# Mutations at the interface of a minibinder with a Bacteroidota arginine repressor

The target is the arginine repressor from Bacteroidota.

Target sequence: MTKEKRLKAIRQIITTKKVGSQEELINNLTDLGFELTQATLSRDLKQLKVGRIPYQHGFKYVISDEFVSIQNPKNYSPLAFGFLAIEFSHNIAIIKTMPAYSHTIADAIDRAEMNEIIGTVAGNDTIIAVIREGVSHDQVLKAMSKYLPELKDRLLR

Starting minibinder sequence: SMTIAEYSLEITEELLEIAKGNPELYAELSANKKGFEEGLYTTEEHGERNAPLLVEAMRYAASQ

Folding the sequences together gives this model.
């Protein structure tokens, strides 16, 4: 069993199962045929940049690479260029853009494949985005803030 | 409280920074900026020229 195979297994377990302790994680790895100590696992988790967050009555492991990407404003997306404002009406989001930038922004939204947004229609400076049934405006804002960190400053309500 | 013209120029400045390693793209963006600053283009016309170049700038940045 190679270190690379062990690291892949750790990622798979963390992303697919609820695991709240190193003992549980070692048990899952042992069931897959890996042999390791808690010391080895601790080094592996550090290398994978795995963190813990509170969950119910314990902790849940998360891979912090996702959080680092969200916190890095230098991820270039066309969505960040020419976006002026967003306003919600029921399950419709009206997005105002710089003239001639609406198609580029709408394409960026569609390419992001956010489950929260069914689709968009772009004019020259206005985008109509249809929000999926049961999705809140806050969920839409959170999904979009990955690409536009200052989105809250542009909310018109 | 940024004006539409100021925002149009800010977009262009960010695109120029992204395009520094691509002389052809940088030159096109620079020419569009100059034309806008000299009053040859409306804000909409400036955007029409820049939006396709924004896509090229994103592709260039991703390839680096």
């Amino acid at each position: 069993m190679t270190k690379e195979k062990r690291l892949k297994a750790i990622r798979q377990i963390i992303t697919t199962k609820k695991v709240g302790s190193q003992e549980e994680l070692i048990n899952n790895l042992t069931d897959l045929g890996f042999e390791l100590t808690q010391a080895t696992l601790s080094r592996d988790l550090k290398q994978l940049k795995v963190g813990r967050i509170p969950y119910q009555h314990g902790f849940k492991y998360v891979i912090s690479d996702e959080f680092v990407s969200i916190q890095n404003p230098k991820n270039y997306s066309p969505l960040a260029f020419g976006f002026l404002a967003i306003e919600f009406s029921h399950n419709i989001a009206i997005i105002k853009t710089m003239p001639a930038y609406s198609h580029t922004i709408a394409d960026a939204i569609d390419r992001a494949e956010m489950n929260e947004i069914i689709g968009t229609v772009a004019g020259n400076d206005t985008i109509i985005a249809v929000i999926r049934e049961g999705v809140s405006h806050d969920q839409v804002l959170k999904a979009m803030s990955k690409y536009l960190p200052e989105l809250k400053d542009r909310l018109l309500r | 409280s940024m004006t539409i013209a100021e925002y149009s120029l800010e977009i262009t400045e960010e695109l120029l920074e992204i395009a520094k390693g691509n002389p052809e793209l940088y030159a096109e963006l620079s020419a569009n900026k100059k034309g806008f600053e000299e009053g040859l283009y409306t804000t909409e016309e400036h955007g029409e020229r820049n939006a396709p170049l924004l896509v090229e700038a994103m592709r260039y940045a991703a390839s680096q």

All structures and binding effects described here are computed predictions, and none is an experimental measurement.

## The contact faces of helices 1 and 3

The first step mutates binder glutamate 44 to aspartate and leucine 54 to phenylalanine, and computed binding goes down sharply. In the parent sequence, these helix 3 residues reach different target patches: Glu44 lies against Pro99 and hydrogen bonds to Asn124, while Leu54 sits among Pro78, Phe81 and Tyr101. The variant cannot be placed reliably on the target. Aspartate may be too short for the hydrogen bond, or phenylalanine too bulky for its site. Neither mutation is kept.

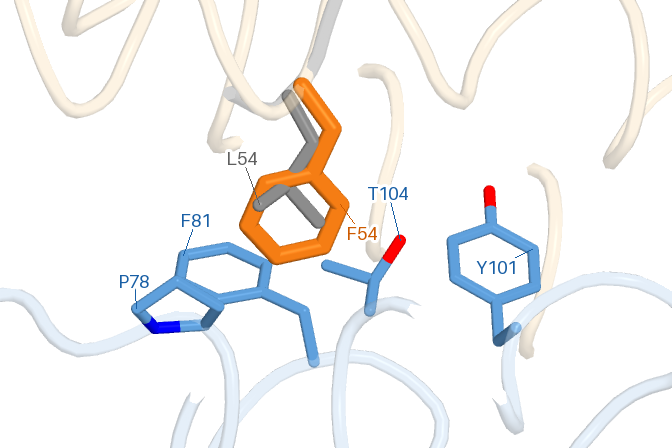
Leucine 54 to phenylalanine, overlaid on the parent's pose near target Pro78, Phe81 and Tyr101, with the old side chain gray, the new one orange and target residues blue. In every panel, a dashed line is a polar contact in that particular model; the discussion ignores those that don't recur across predictions.

Changing isoleucine 18 to tyrosine in helix 1 leaves predicted affinity about level. Ile18 meets target Tyr76, and the larger ring also reaches Pro73 and Phe81. Elsewhere, binder Ala51 gains target Tyr101 while binder Leu15 loses Phe81, so gains and losses may cancel. The parent sequence stands.

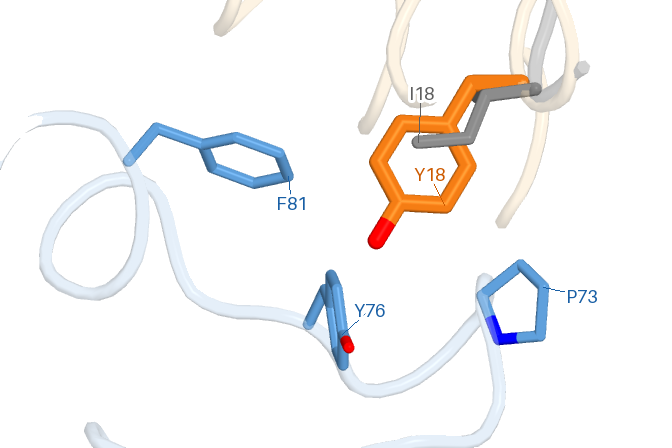
Isoleucine 18 to tyrosine, with target Pro73, Tyr76 and Phe81.

The next step, isoleucine 18 to threonine with glutamate 44 to serine, is predicted to weaken binding. Thr18 gives up target Tyr76 and only grazes Asn75. Ser44 loses the hydrogen bond to target Asn124 and most of the contact with Pro99. Both side chains appear too short to do their predecessors' work, and the pair is dropped.

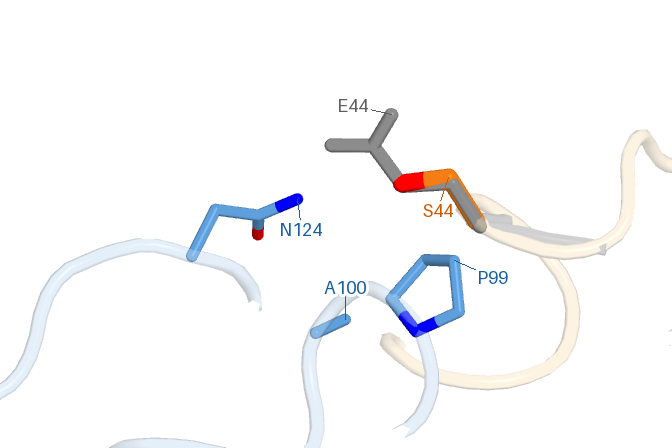
Glutamate 44 to serine, with target Pro99, Ala100 and Asn124.

With glutamate 14 to tyrosine and leucine 15 to tryptophan, the design is a far poorer predicted binder. Both original helix 1 residues rest against target Phe81, and the variant has no trustworthy bound arrangement. Adjacent large rings may crowd a surface that is already covered. The parent sequence is retained.

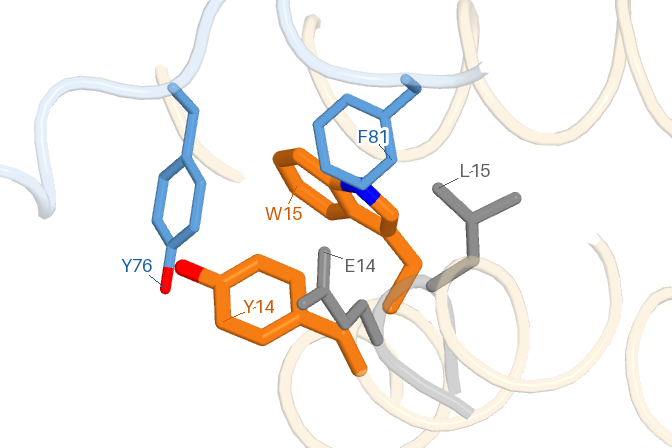
Glutamate 14 to tyrosine and leucine 15 to tryptophan, overlaid on the parent's pose near target Tyr76 and Phe81.

Glutamate 14 to phenylalanine, combined with glycine 47 to leucine, makes predicted affinity fall steeply. In the parent, Glu14 contacts target Phe81, and Gly47 in helix 3 skims target Pro99, Ala100 and Tyr101. The variant's placement is again too uncertain to yield contacts. A leucine where there was no side chain could hold the helix off the target, though the ring at 14 could equally be responsible. Both are discarded.

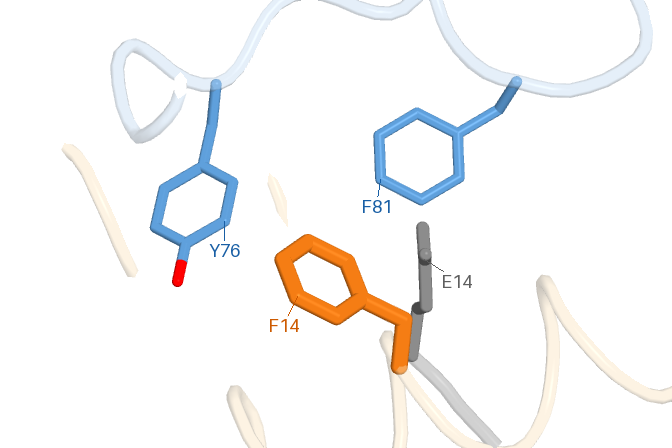
Glutamate 14 to phenylalanine, overlaid on the parent's pose near target Tyr76 and Phe81.

When isoleucine 11 to methionine is made alone, computed binding goes down. This helix 1 position lies against target Phe81 and Tyr101. Methionine keeps both and adds Met98, and binder Ala51 gains Tyr101 as the binder shifts. The added contacts do not account for the loss, but a compact, branched side chain may seat the helix better than a long, flexible one. Ile11 stays.

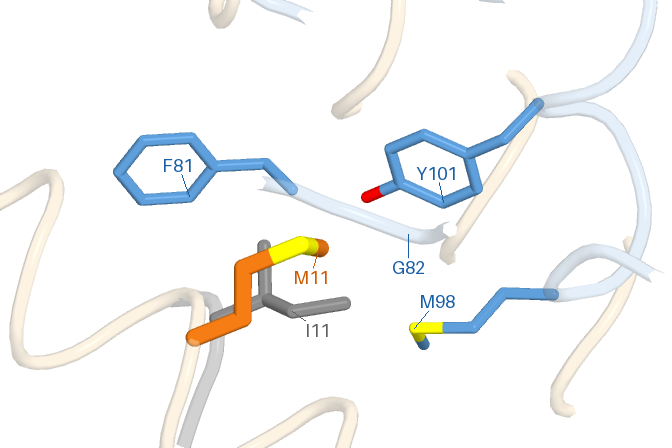
Isoleucine 11 to methionine, with target Phe81, Gly82, Met98 and Tyr101.

## The surfaces around target Met98 and Pro78

Tyrosine 7 to arginine, together with methionine 58 to threonine, is predicted to strengthen binding. In helix 1, Tyr7 hydrogen bonds to the target backbone at Gly82 and Phe83 and lies against Gly82, Leu84 and Met98. Arg7 keeps only Leu84 and Met98, presumably through the nonpolar stretch of its side chain. In helix 3, Thr58 retains methionine's contacts with target Tyr76, Pro78 and Phe81 and adds Ser77, while binder Leu54 gains target Thr104. The shorter residue at 58 may let the helix settle closer, but the two effects cannot be separated. This variant becomes the parent sequence.

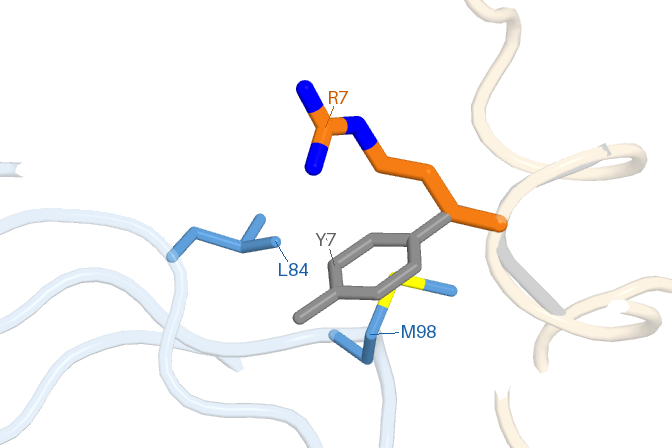
Tyrosine 7 to arginine, with target Leu84 and Met98.

Mutating leucine 54 to serine gives a better predicted binder. Leu54 touches target Pro78, Phe81, Tyr101 and Thr104, whereas serine touches only Phe81. Other binder residues take up the surface: Ile18 gains Phe81, Ala51 gains Tyr101 and Val55 gains Pro78, although Ile4 loses target Pro99. Leucine may have acted as a spacer that kept its neighbours from the target, a reading that also fits the earlier phenylalanine variant. Ser54 is carried forward.

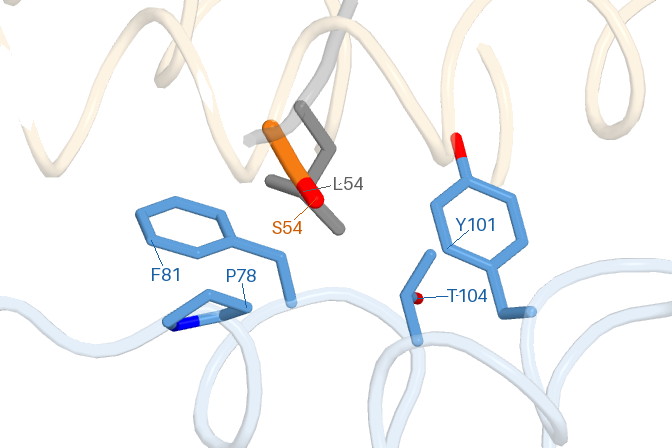
Leucine 54 to serine, with target Pro78, Phe81, Tyr101 and Thr104.

## The edges of the interface

Alanine 62 to lysine, near the end of helix 3, has no appreciable effect on computed binding. Ala62 just brushes target Pro73. With the binder repositioned, lysine lies along target Tyr76 and hydrogen bonds to its backbone. Such a peripheral bond may be worth little more than the bonds to water it replaces, and the mutation is not adopted.

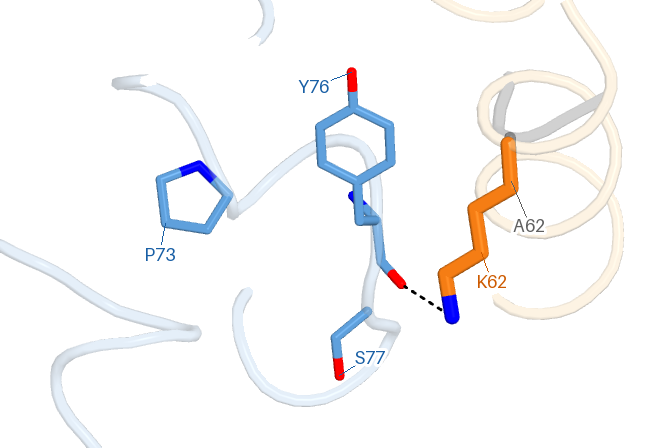
Alanine 62 to lysine, with target Pro73, Tyr76 and Ser77.

After isoleucine 4 to leucine and threonine 58 to valine, predicted affinity is essentially unchanged. At the start of helix 1, Leu4 adds target Pro99 to the existing Met98 contact. Val58 keeps target Tyr76, Ser77 and Pro78 but loses Phe81. Valine is close to threonine in shape, so the hydroxyl may be dispensable, unless the two mutations offset each other. The parent sequence stands.

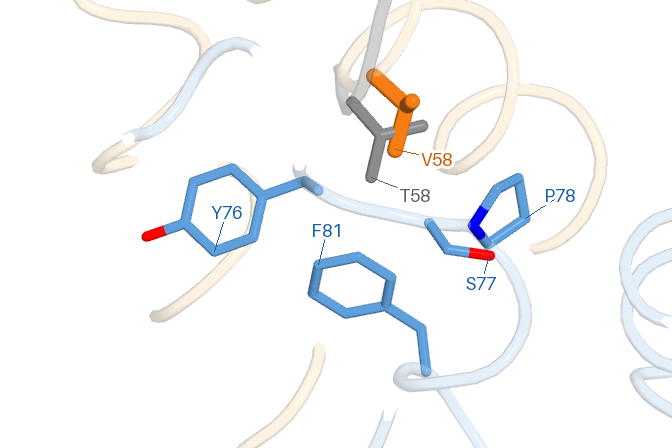
Threonine 58 to valine, with target Tyr76, Ser77, Pro78 and Phe81.

Glutamate 48 to leucine yields a comparable predicted binder. The binder moves, but either helix 3 side chain contacts only target Ala100. So small a partner probably offers leucine little extra surface to bury, and Glu48 remains.

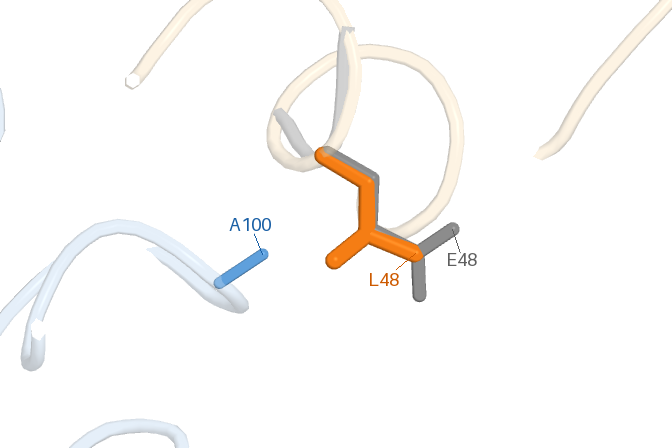
Glutamate 48 to leucine, with target Ala100.

Pairing glutamate 14 to phenylalanine with glutamate 44 to alanine is predicted to weaken binding greatly. Phe14 keeps target Phe81 and extends to target Pro54, Phe67 and Tyr76, while Ala44 loses the Asn124 hydrogen bond and scarcely reaches Pro99. The binder shifts, its Ile18 leaving Phe81 and its Ala61 leaving Tyr76, while its Ala62 gains Pro73. The ring may draw the binder out of register just as the hold at 44 is released. Neither mutation is kept.

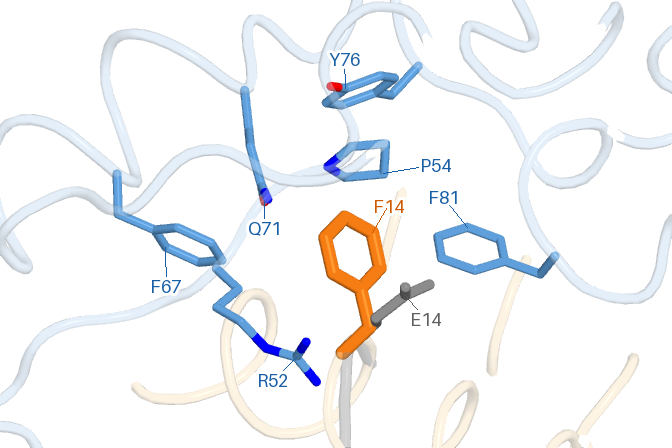
Glutamate 14 to phenylalanine, with target residues including Pro54, Phe67, Tyr76 and Phe81.

Computed binding holds steady with alanine 61 to phenylalanine. The binder shifts, and this helix 3 position trades target Tyr76 for Asn75. The ring seems to find room at the edge without gaining a good nonpolar partner, so the parent keeps Ala61.

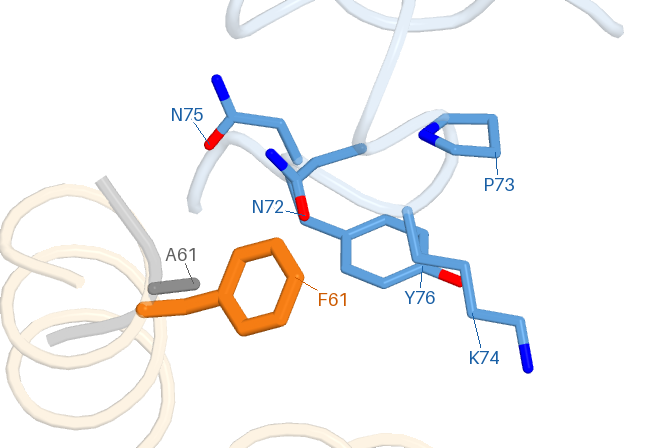
Alanine 61 to phenylalanine, with target residues Asn72 through Tyr76.

## Helix 1 and the neighbouring helix 3 positions

Arginine 7 to lysine with glutamate 14 to glutamine makes little difference to predicted affinity. In the current parent, Arg7 contacts target Met98, and lysine reaches Leu84 as well. Gln14 lies against target Phe81 just as glutamate does. Both substitutions roughly preserve length, which may matter more than the arginine head group or the charge at 14. The parent sequence is unchanged.

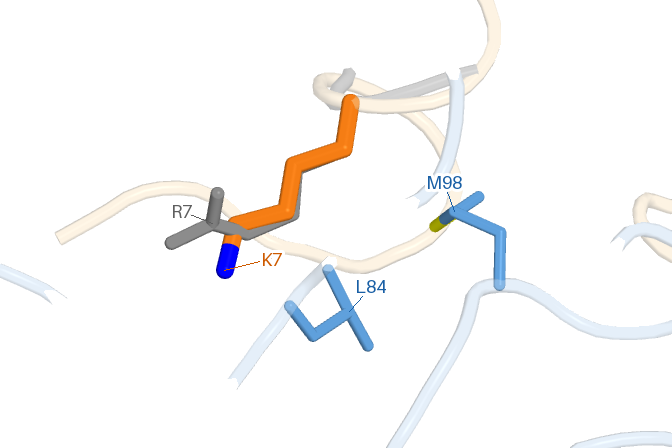
Arginine 7 to lysine, with target Leu84 and Met98.

With isoleucine 4 to leucine and asparagine 50 to threonine, predicted affinity rises. Leu4 again spans target Met98 and Pro99, where isoleucine meets only Met98. Position 50 in helix 3 is in faint contact with target Tyr101 before and after, and binder Val55 loses target Thr104. The wider reach of Leu4 could help, but it brought no net gain alongside Val58, so the contacts leave the cause open. Both mutations enter the parent sequence.

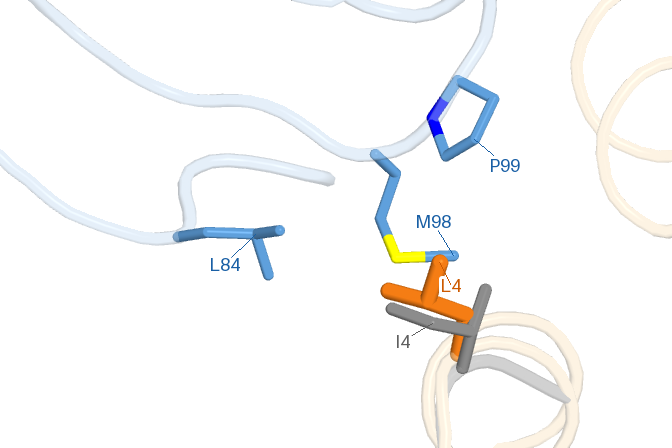
Isoleucine 4 to leucine, with target Leu84, Met98 and Pro99.

Threonine 43 to isoleucine plus alanine 62 to lysine leaves computed binding about where it was. Thr43 in helix 3 only grazes target Met98, whereas isoleucine sits against Pro99. Binder Leu4 loses Pro99, suggesting that one contact simply replaces another. Lys62 goes beyond alanine's light touch on target Pro73 and Lys74, lying against Lys74 and Tyr76 and again bonding to the Tyr76 backbone. The pair is not adopted.

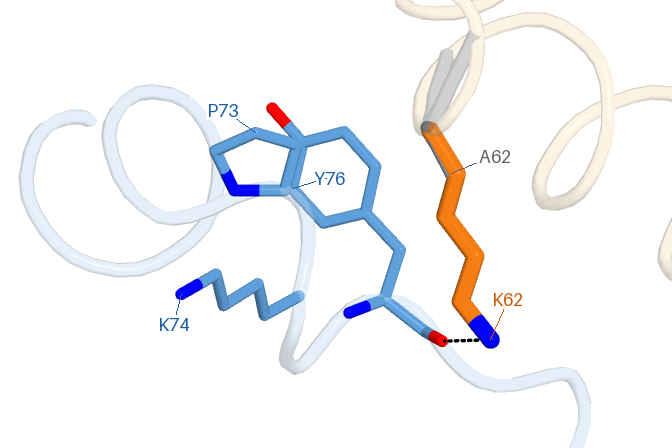
Alanine 62 to lysine, with target Pro73, Lys74 and Tyr76.

Isoleucine 11 to tyrosine with alanine 62 to tyrosine produces a poorer predicted binder. Tyr11 keeps target Phe81, exchanges Tyr101 for Gly82 and Met98, and hydrogen bonds to Arg154 and the Phe83 backbone. Tyr62 merely skims target Tyr76, in place of Pro73 and Lys74. The binder shifts, bringing its Thr43 onto target Pro99. As with methionine, a longer side chain at 11 may displace the helix, though Tyr62 could contribute. The parent sequence is retained.

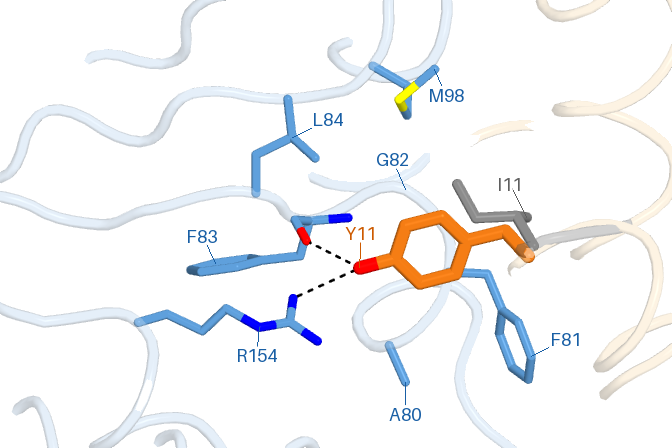
Isoleucine 11 to tyrosine, with target residues including Phe81, Phe83, Met98 and Arg154.

## The interface as a whole

The best design combines isoleucine 4 to leucine, tyrosine 7 to arginine, asparagine 50 to threonine, leucine 54 to serine and methionine 58 to threonine. It is a far better predicted binder than the starting design, and its interface is modelled with confidence.

Final sequence: SMTLAERSLEITEELLEIAKGNPELYAELSANKKGFEEGLYTTEEHGERTAPLSVEATRYAASQ

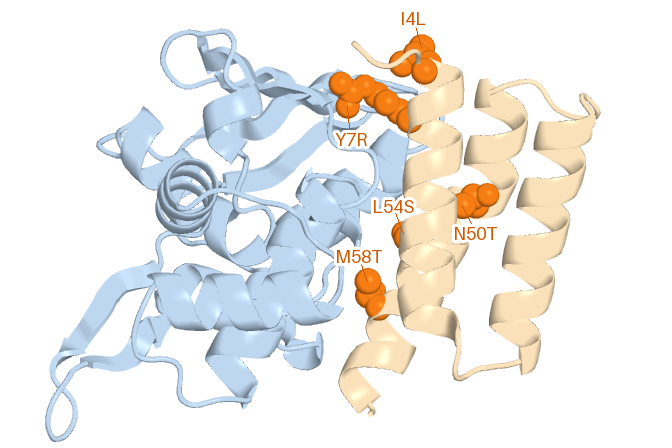
The final complex, with the target pale blue, the binder pale orange and side chains that differ from the start shown as orange spheres.

The predictions favor a close fit of modest side chains over the target's largely nonpolar surface of Tyr76, Pro78, Phe81, Met98 and Tyr101. On binder helix 1, this means aliphatic residues: Leu4 against Met98 and Pro99, Ile11 against Phe81 and Tyr101, Leu15 against Phe81, and Ile18 against Tyr76, where tyrosine is also tolerated. Arginine or lysine at 7 can cover Leu84 and Met98.

On binder helix 3, the predictions favor small residues, with serine at 54 and threonine or valine at 58, while Ala51, Val55 and Ala61 meet target Tyr101, Pro78 and Tyr76 respectively. Glu44 appears worth keeping for its reach to target Pro99 and Asn124. Every variant that shortens it is a poorer predicted binder, although each carries a second mutation.

The predictions disfavor longer side chains at binder position 11 and bulk at 54. Aromatic rings at 14, tryptophan at 15 and leucine at 47 are also suspect, with the caveat that they appear only in paired mutations. Larger or more hydrophobic residues at 43, 48, 61 and 62 bring no predicted gain, even when they add contacts.